# Designing a helical minibinder against ribose-5-phosphate isomerase B

This site on bacterial ribose-5-phosphate isomerase B mixes exposed aromatic and aliphatic side chains with carboxylates, lysines and stretches of loop backbone. A binder has to cover nonpolar surface while leaving the neighboring polar groups either a partner or access to water.

Target sequence: MKIAVACDHAGFSLKEEVKVFLKNEGHEILDFGTYDEESCDLSDYIYPAALAVAEGKAERGIFIDGVGYGSALIANKISGLYAAVCQDPFCAKLARSHSNTNVLCIGGKIIGSGIAMEIVNTWMTTEFLSEVDKYKKRVDKITEISEKHLKSLKSLEK

Starting minibinder, 64 residues: MLRRDKGYPFTRLEIMRILQDYINRKSAGMSDEERDEFGRKEHRRFKRAARSGELQEFIRRLQQ

Computed backbone of the complex, before any changes:
Amino acid sequence: MKIAVACDHAGFSLKEEVKVFLKNEGHEILDFGTYDEESCDLSDYIYPAALAVAEGKAERGIFIDGVGYGSALIANKISGLYAAVCQDPFCAKLARSHSNTNVLCIGGKIIGSGIAMEIVNTWMTTEFLSEVDKYKKRVDKITEISEKHLKSLKSLEK
Amino acid sequence: MLRRDKGYPFTRLEIMRILQDYINRKSAGMSDEERDEFGRKEHRRFKRAARSGELQEFIRRLQQ
């Protein structure tokens, strides 16, 4: 699967470990930076990566900042992205199976690498339960809200 | 759409998108390691251009 990865300086170390894990699982990685631990603005790196997911250049995104909330806020402002902050593998399972998230957000200052790889593995291997009517309906309502309040990517193109 | 006056239609976030599109085009066919190094180099060039006031010329080259 083609995965966009991005981070700020607080997520850099964990992002590099996540890249190794995903490559070992046979995924193709698009790395949007950042590229060291020098302080930077989160949005500068998350925004291009989030666009790559929204435009279909990557199928999913995994974004890592200090606690994960900034990355999720940015991703969820872009039409077509459904982002969740996951702090454990159970959260990752439900973020996929119930909510059909296409963006995973992890806190590099919060989550140790052992748990982080379990989160990533669970999130990457759990399918959306689209055959369960209540989960499908709940996601469809989120899409309706998004279409009402967020501009489509087509309306933002030159 | 957000636009900057003074003949620069690009916000900082639009610049980051343009930069990443350029990296993706120019790194096609590279290994993963080569792509990462190319991306690092271009981001360093961007930071230098921003600091030295040469961002207009830098962006113009990216769009070719």

All structures and binding changes described here are computational predictions, not experimental observations.

The starting binder meets the target with two helices. On helix 1, R12 and D21 form salt bridges with target D44 and K57, while L13, M16, R17 and Q20 lie across a surface that includes target F32, Y47, P48 and L51. On helix 2, R40 and H43 rest against target Y35, and D32, D36 and K47 pair with target K23, K19 and E38, respectively. Each design is made from, and compared with, the best so far, called the template. Changes always refer to binder residues.

## Helix 1 and the residues leading into it

For the L13Y variant, predicted affinity falls relative to the template. Binder L13 sits against target S43 and Y47, and with tyrosine there the binder has no reliable placement. The added hydroxyl may be costly to bury in a nonpolar contact, though no dependable structure confirms this.

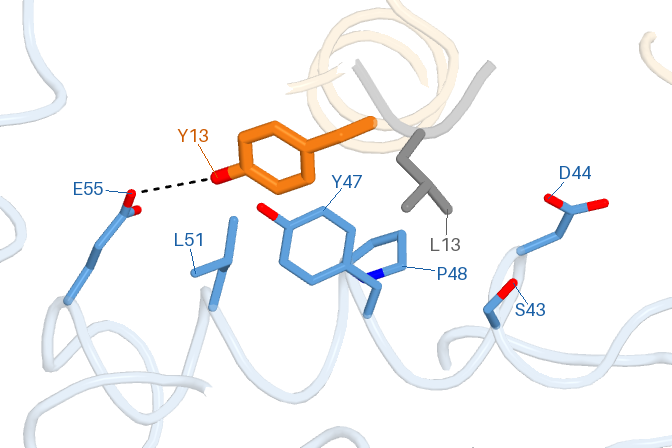
L13Y is shown near target S43, D44, Y47 and P48, with the old side chain gray, the new one orange and target residues blue. Each close-up shows one of several predicted models, with close polar atoms joined by dashes; the text goes by what most predictions agree on, which may be fewer bonds.

If R3D and L13Y are introduced together, the predicted verdict is impaired binding. Binder R3 lies in a loop with no lasting target contact, and the variant again lacks a dependable bound arrangement. L13Y is unfavorable by itself, so the lesson is only that reversing this loop charge does not rescue it.

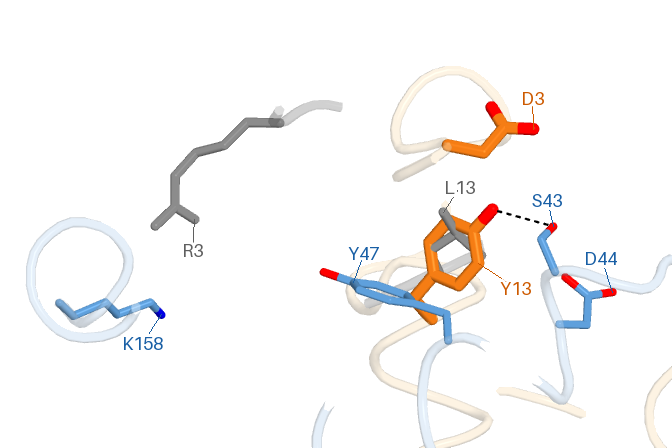
R3D and L13Y are shown with target S43, D44, Y47 and K158.

F10Y is predicted to leave complex formation essentially unaffected. Neither ring engages the target consistently from this loop position, so the extra hydroxyl apparently has nothing to add or disturb. The starting design remains the template.

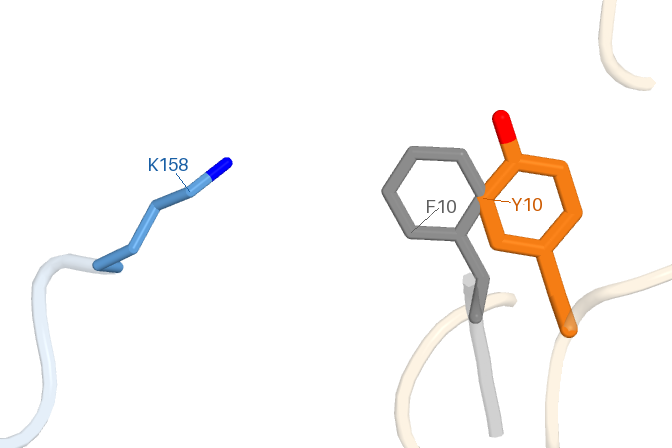
F10Y is shown with target K158.

## Charged contacts and the surface around target D44

For the variant with D21T and K47L, predicted affinity stays level. Helix 1 gives up its salt bridge to target K57, helix 2 gives up its bridge to target E38, and neither new side chain finds a steady partner. Meanwhile, binder R35 gains a hydrogen bond to the backbone of target I29. That bond may compensate, or the bridges may be worth little, as is common for ion pairs exposed to water. Neither change is kept.

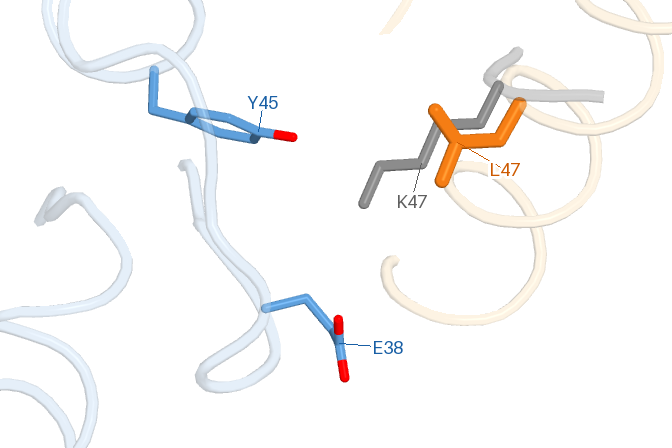
K47L is shown with target E38 and Y45.

If M16K is introduced, binding is expected to be severely impaired. Binder M16, on helix 1, lies against target D44, yet the lysine variant cannot be placed with confidence. A nearby carboxylate does not guarantee a useful salt bridge: this position probably needs close, uncharged packing, and lysine pays heavily to shed its water.

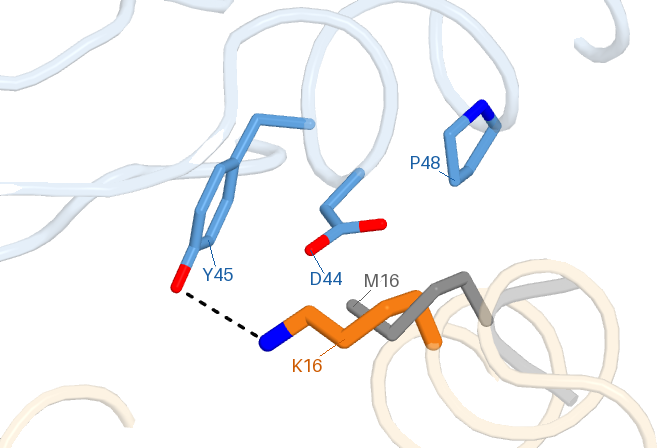
M16K is shown with target D44, Y45 and P48.

R12T with R40D is predicted to strongly disfavor complex formation. In the template, binder R12 pairs with target D44 and binder R40 leans on target Y35; the variant has no trustworthy docking. Removing both arginines and adding a carboxylate plausibly suits this acidic region poorly, but the damage cannot be assigned to either change alone.

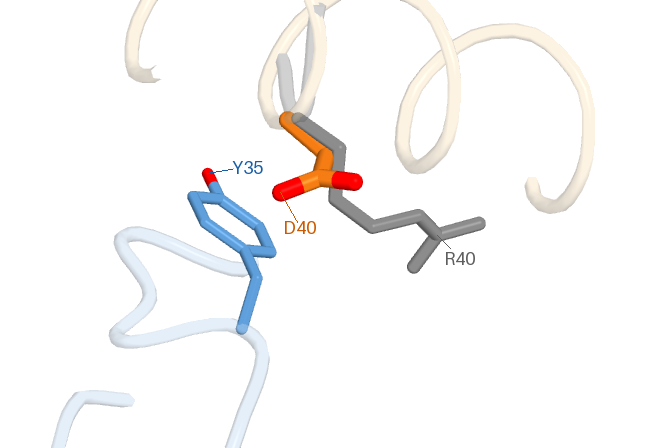
R40D is shown with target Y35, with the variant laid onto the earlier design's pose.

For the L13K variant, computed affinity falls sharply. Leucine's contact with target S43 and Y47 gives way to a complex with no well-defined arrangement. Together with L13Y, this suggests that binder position 13 tolerates a polar tip poorly, and a charged one least.

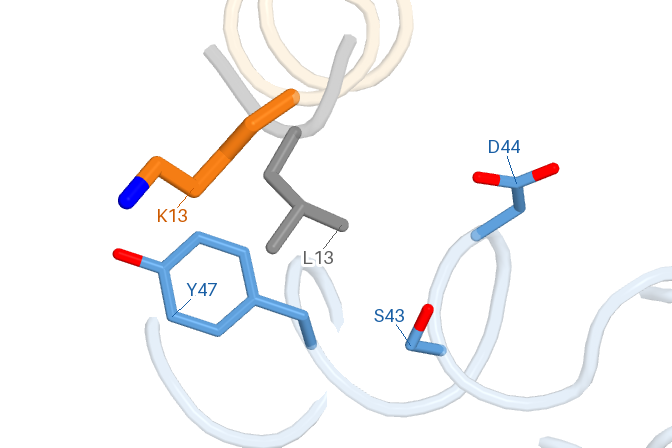
L13K is shown with target S43, D44 and Y47.

## The binder's N-terminal loop and the edge near target K23

If R3L is introduced, the modelled verdict is no appreciable change. Neither arginine nor leucine holds a contact with the target from this loop, and the template stays as it is.

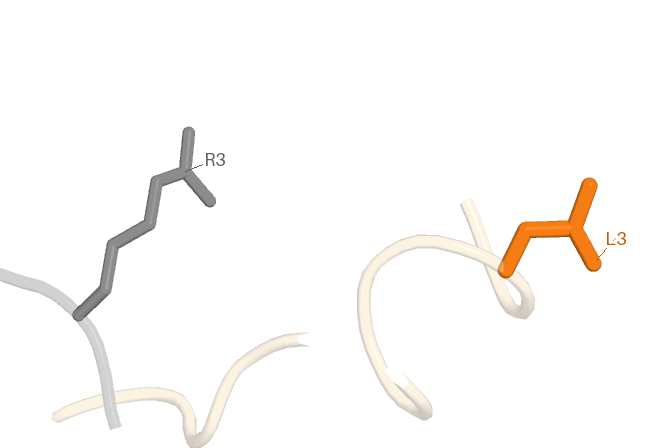
R3L is shown with the old binder laid onto the new pose and no target residue close enough to draw.

D32S is predicted to strongly favor complex formation. On helix 2, the aspartate rests against target K23 and forms a salt bridge with it, whereas serine makes a hydrogen bond to that lysine. Binder D36 now also pairs with target K23, and binder K47 gains a salt bridge to the target's own D36.

A small neutral hydroxyl may let the lysine engage the next turn of the helix without crowding carboxylates together. Giving up a salt bridge can therefore pay when the surrounding network reorganizes. This design becomes the template.

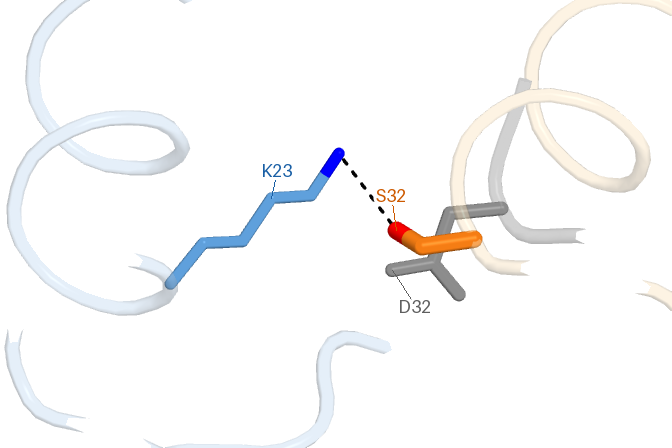
D32S is shown with target K23.

## The surface around target Y35 and Y45

For the M16G variant, predicted affinity drops far below that of the new template. Binder M16 here covers target D44 and Y45, and with glycine no convincing complex emerges. Glycine removes the packing side chain and tends to destabilize helices, and either effect could contribute.

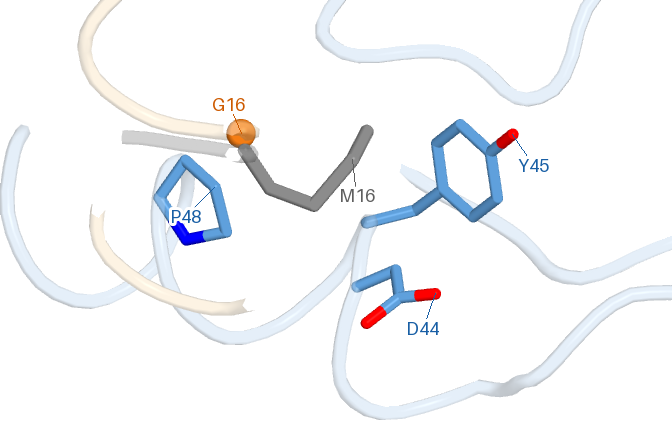
M16G is shown with target D44, Y45 and P48.

If H43I is introduced, the prediction is a large loss of binding. Binder H43, on helix 2, touches target Y35 and Y45 and hydrogen-bonds to the latter. Isoleucine retains only the packing against Y45. The binder shifts, losing the links from its S32 and D36 to target K23 and from its K47 to target E38. Histidine's flat, polar ring appears to position the helix in a way that a branched hydrocarbon cannot.

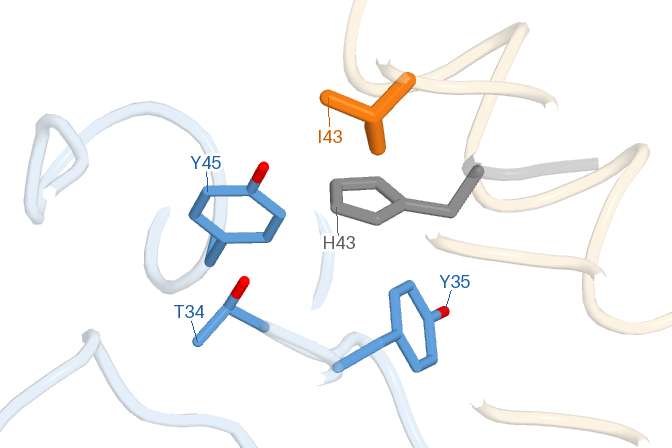
H43I is shown with target T34, Y35 and Y45.

G39F is expected to weigh heavily against complex formation. Binder G39, also on helix 2, only grazes target Y35, while phenylalanine reaches both F32 and Y35 of the target and the binder moves. New contacts form with target I29 and L30, but binder Q20 loses its hydrogen bond to the target F32 backbone, and binder S32 and D36 lose their bonds to target K23. Glycine probably permits a close approach that the ring obstructs, so added local packing comes at the expense of the wider fit.

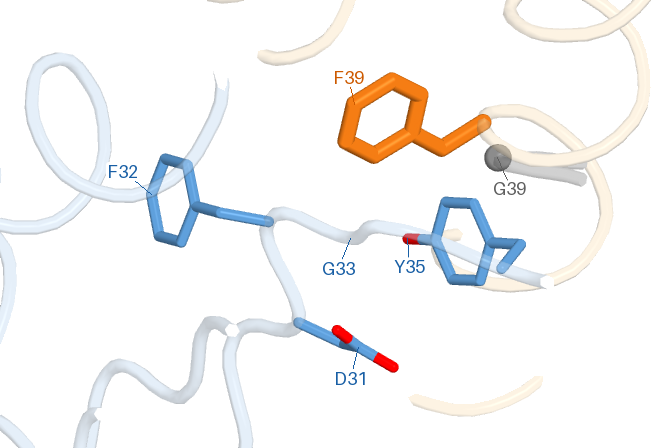
G39F is shown with target D31, F32, G33 and Y35.

## The flanks at target L51 and K19

For the variant with R17W and D36Q, modelled affinity falls steeply. Tryptophan preserves the helix 1 contact with target L51 but cannot reproduce the salt bridge that arginine makes to target E55 in this template. Glutamine merely brushes target K19, where aspartate pairs with both K19 and K23, and the bond from binder S32 to target K23 also disappears. The broken lysine network is a plausible cause, although the changes are not tested separately.

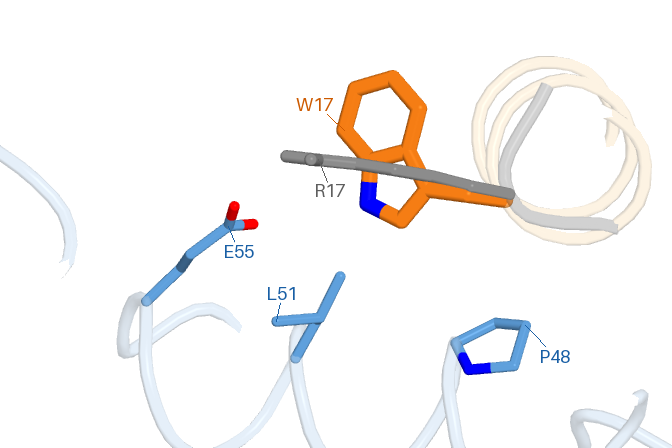
R17W is shown with target P48, L51 and E55.

## The patch from target L30 to P48

If Q20M is introduced, the predicted verdict is improved binding. Glutamine on helix 1 contacts target F32 and P48 and hydrogen-bonds to the F32 backbone. Methionine forfeits that bond, keeps the packing and extends it to target Y45. A flexible nonpolar chain seems to suit this cluster of rings better than an amide does. Q20M joins D32S in the template.

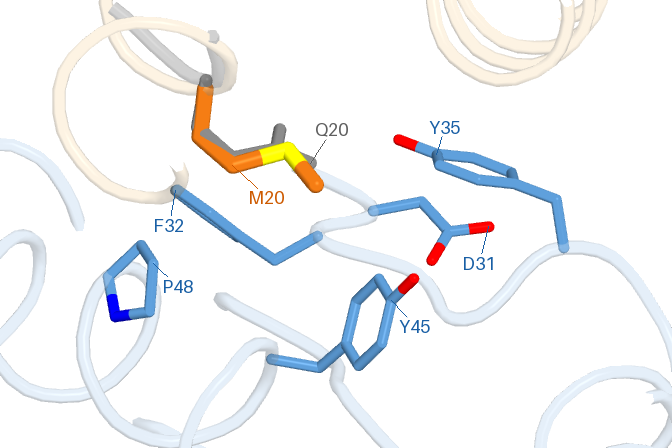
Q20M is shown with target D31, F32, Y35, Y45 and P48.

M16I with G39L is computed to strongly disfavor complex formation. The template has binder M16 against target D44 and Y45 and binder G39 just reaching target Y35, while the variant has no credible bound position. Isoleucine branches close to the backbone, and leucine adds bulk where phenylalanine is unfavorable. Either or both could be responsible.

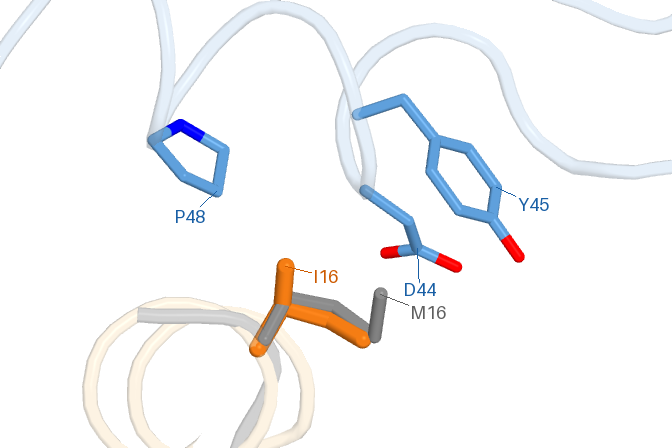
M16I is shown with target D44, Y45 and P48.

For the variant with N24H and K41R, predicted affinity rises. Asparagine on helix 1 scarcely reaches target L30, but histidine lies against target L30 and F32 and hydrogen-bonds to the backbone of target D31. The salt bridge from binder D21 to target K57 is lost. Position 41, on helix 2, has no persistent target contact with either side chain.

The contacts point to histidine, whose ring offers both packing surface and a polar nitrogen, but no design isolates its contribution. Both changes enter the template.

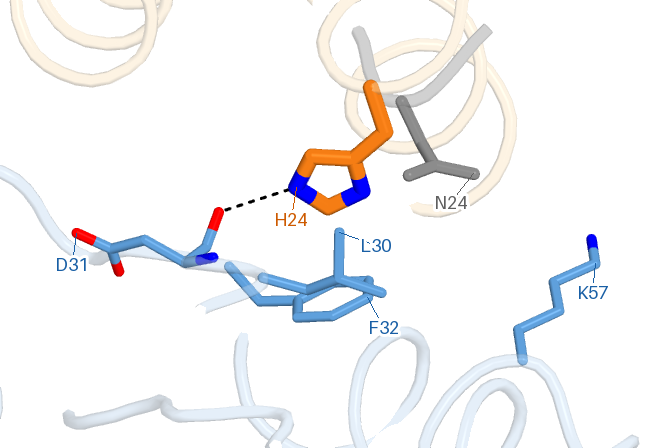
N24H is shown with target L30, D31, F32 and K57.

## The rim at target Y47, K23 and L51

If L13F and S32Q are introduced, binding is expected to stay about the same. Phenylalanine keeps leucine's contacts with target S43 and Y47. Glutamine replaces serine's hydrogen bond with packing against target K23 and I29. Binder D36 loses its bridge to target K23 and approaches the like-charged target E16, while binder M20 exchanges target P48 for Y35. These gains and losses may offset each other, and the template is retained.

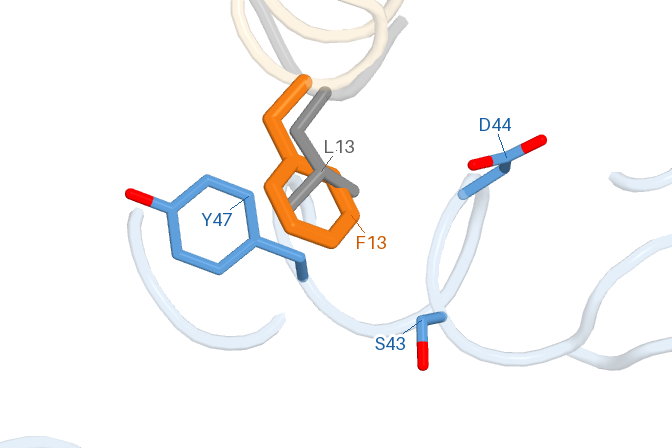
L13F, from the design that also carries S32Q, is shown with target S43, D44 and Y47.

L13F alone is predicted to leave complex formation largely unaffected. The ring again meets target S43 and Y47, and binder R17 gains contact with target P48. The exchange at binder M20 and the approach of binder D36 to target E16 both recur, so neither requires S32Q, which appears roughly neutral alongside L13F.

Tolerance of phenylalanine suggests that tyrosine's difficulty lies in its hydroxyl more than its size, though the two are tested on different templates. Leucine stays.

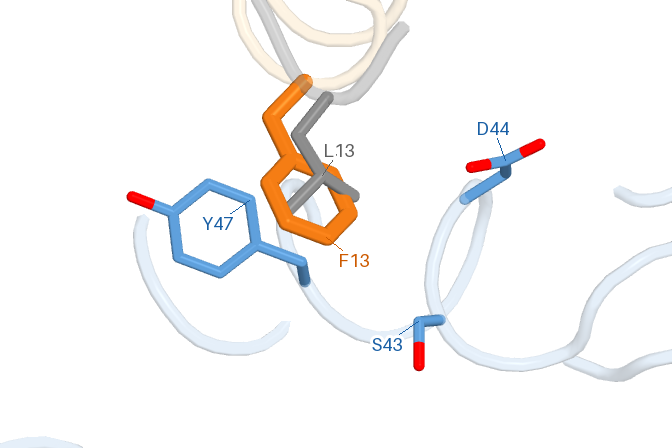
L13F alone is shown with target S43, D44 and Y47.

For the R17A variant, computed affinity stays level. Arginine rests on target L51 in this template, whereas alanine only skims target P48 and L51, and binder D21 regains its salt bridge to target K57. The long side chain seems dispensable here, or the recovered bridge makes up for it. The change is not carried forward.

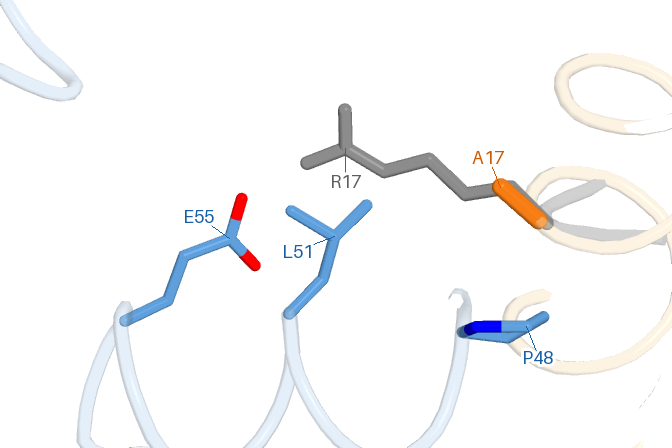
R17A is shown with target P48, L51 and E55.

## The whole interface

The best design carries Q20M, N24H, D32S and K41R. It is predicted to bind far better than the starting design, and its interface is modelled with confidence.

Final sequence: MLRRDKGYPFTRLEIMRILMDYIHRKSAGMSSEERDEFGRREHRRFKRAARSGELQEFIRRLQQ

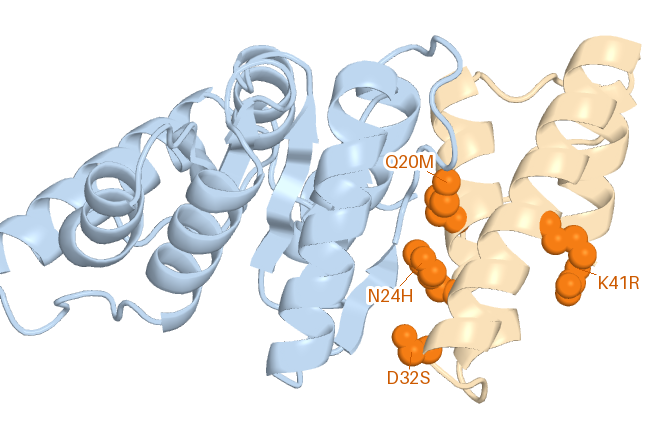
The final complex is shown with the target pale blue, the binder pale orange and the side chains changed by Q20M, N24H, D32S and K41R as orange spheres.

On binder helix 1, the predictions favor a nonpolar stripe: leucine or phenylalanine at 13 against target Y47, methionine at 16 against target D44 and Y45, and methionine at 20 among target F32, Y45 and P48. Histidine at 24, tested only with K41R, extends this surface to target L30 and bonds to the adjacent backbone.

On binder helix 2, they favor glycine at 39 and histidine at 43 beside the target's tyrosines. Near target K19 and K23, they favor a neutral polar residue such as serine at 32, with aspartate retained at 36. That aspartate, like binder R12 and R40, is worth preserving, although the evidence for each comes from paired changes. Binder positions 3, 10 and 17 look more permissive, as do 21 and 47 when changed together.

The predictions argue against a hydroxyl-bearing ring or lysine at 13, lysine or glycine at 16, bulk at 39, and an aliphatic replacement for the ring at 43. Overall, they favor a binder that covers the target's aromatic patch closely without displacing helix 2 from its polar partners.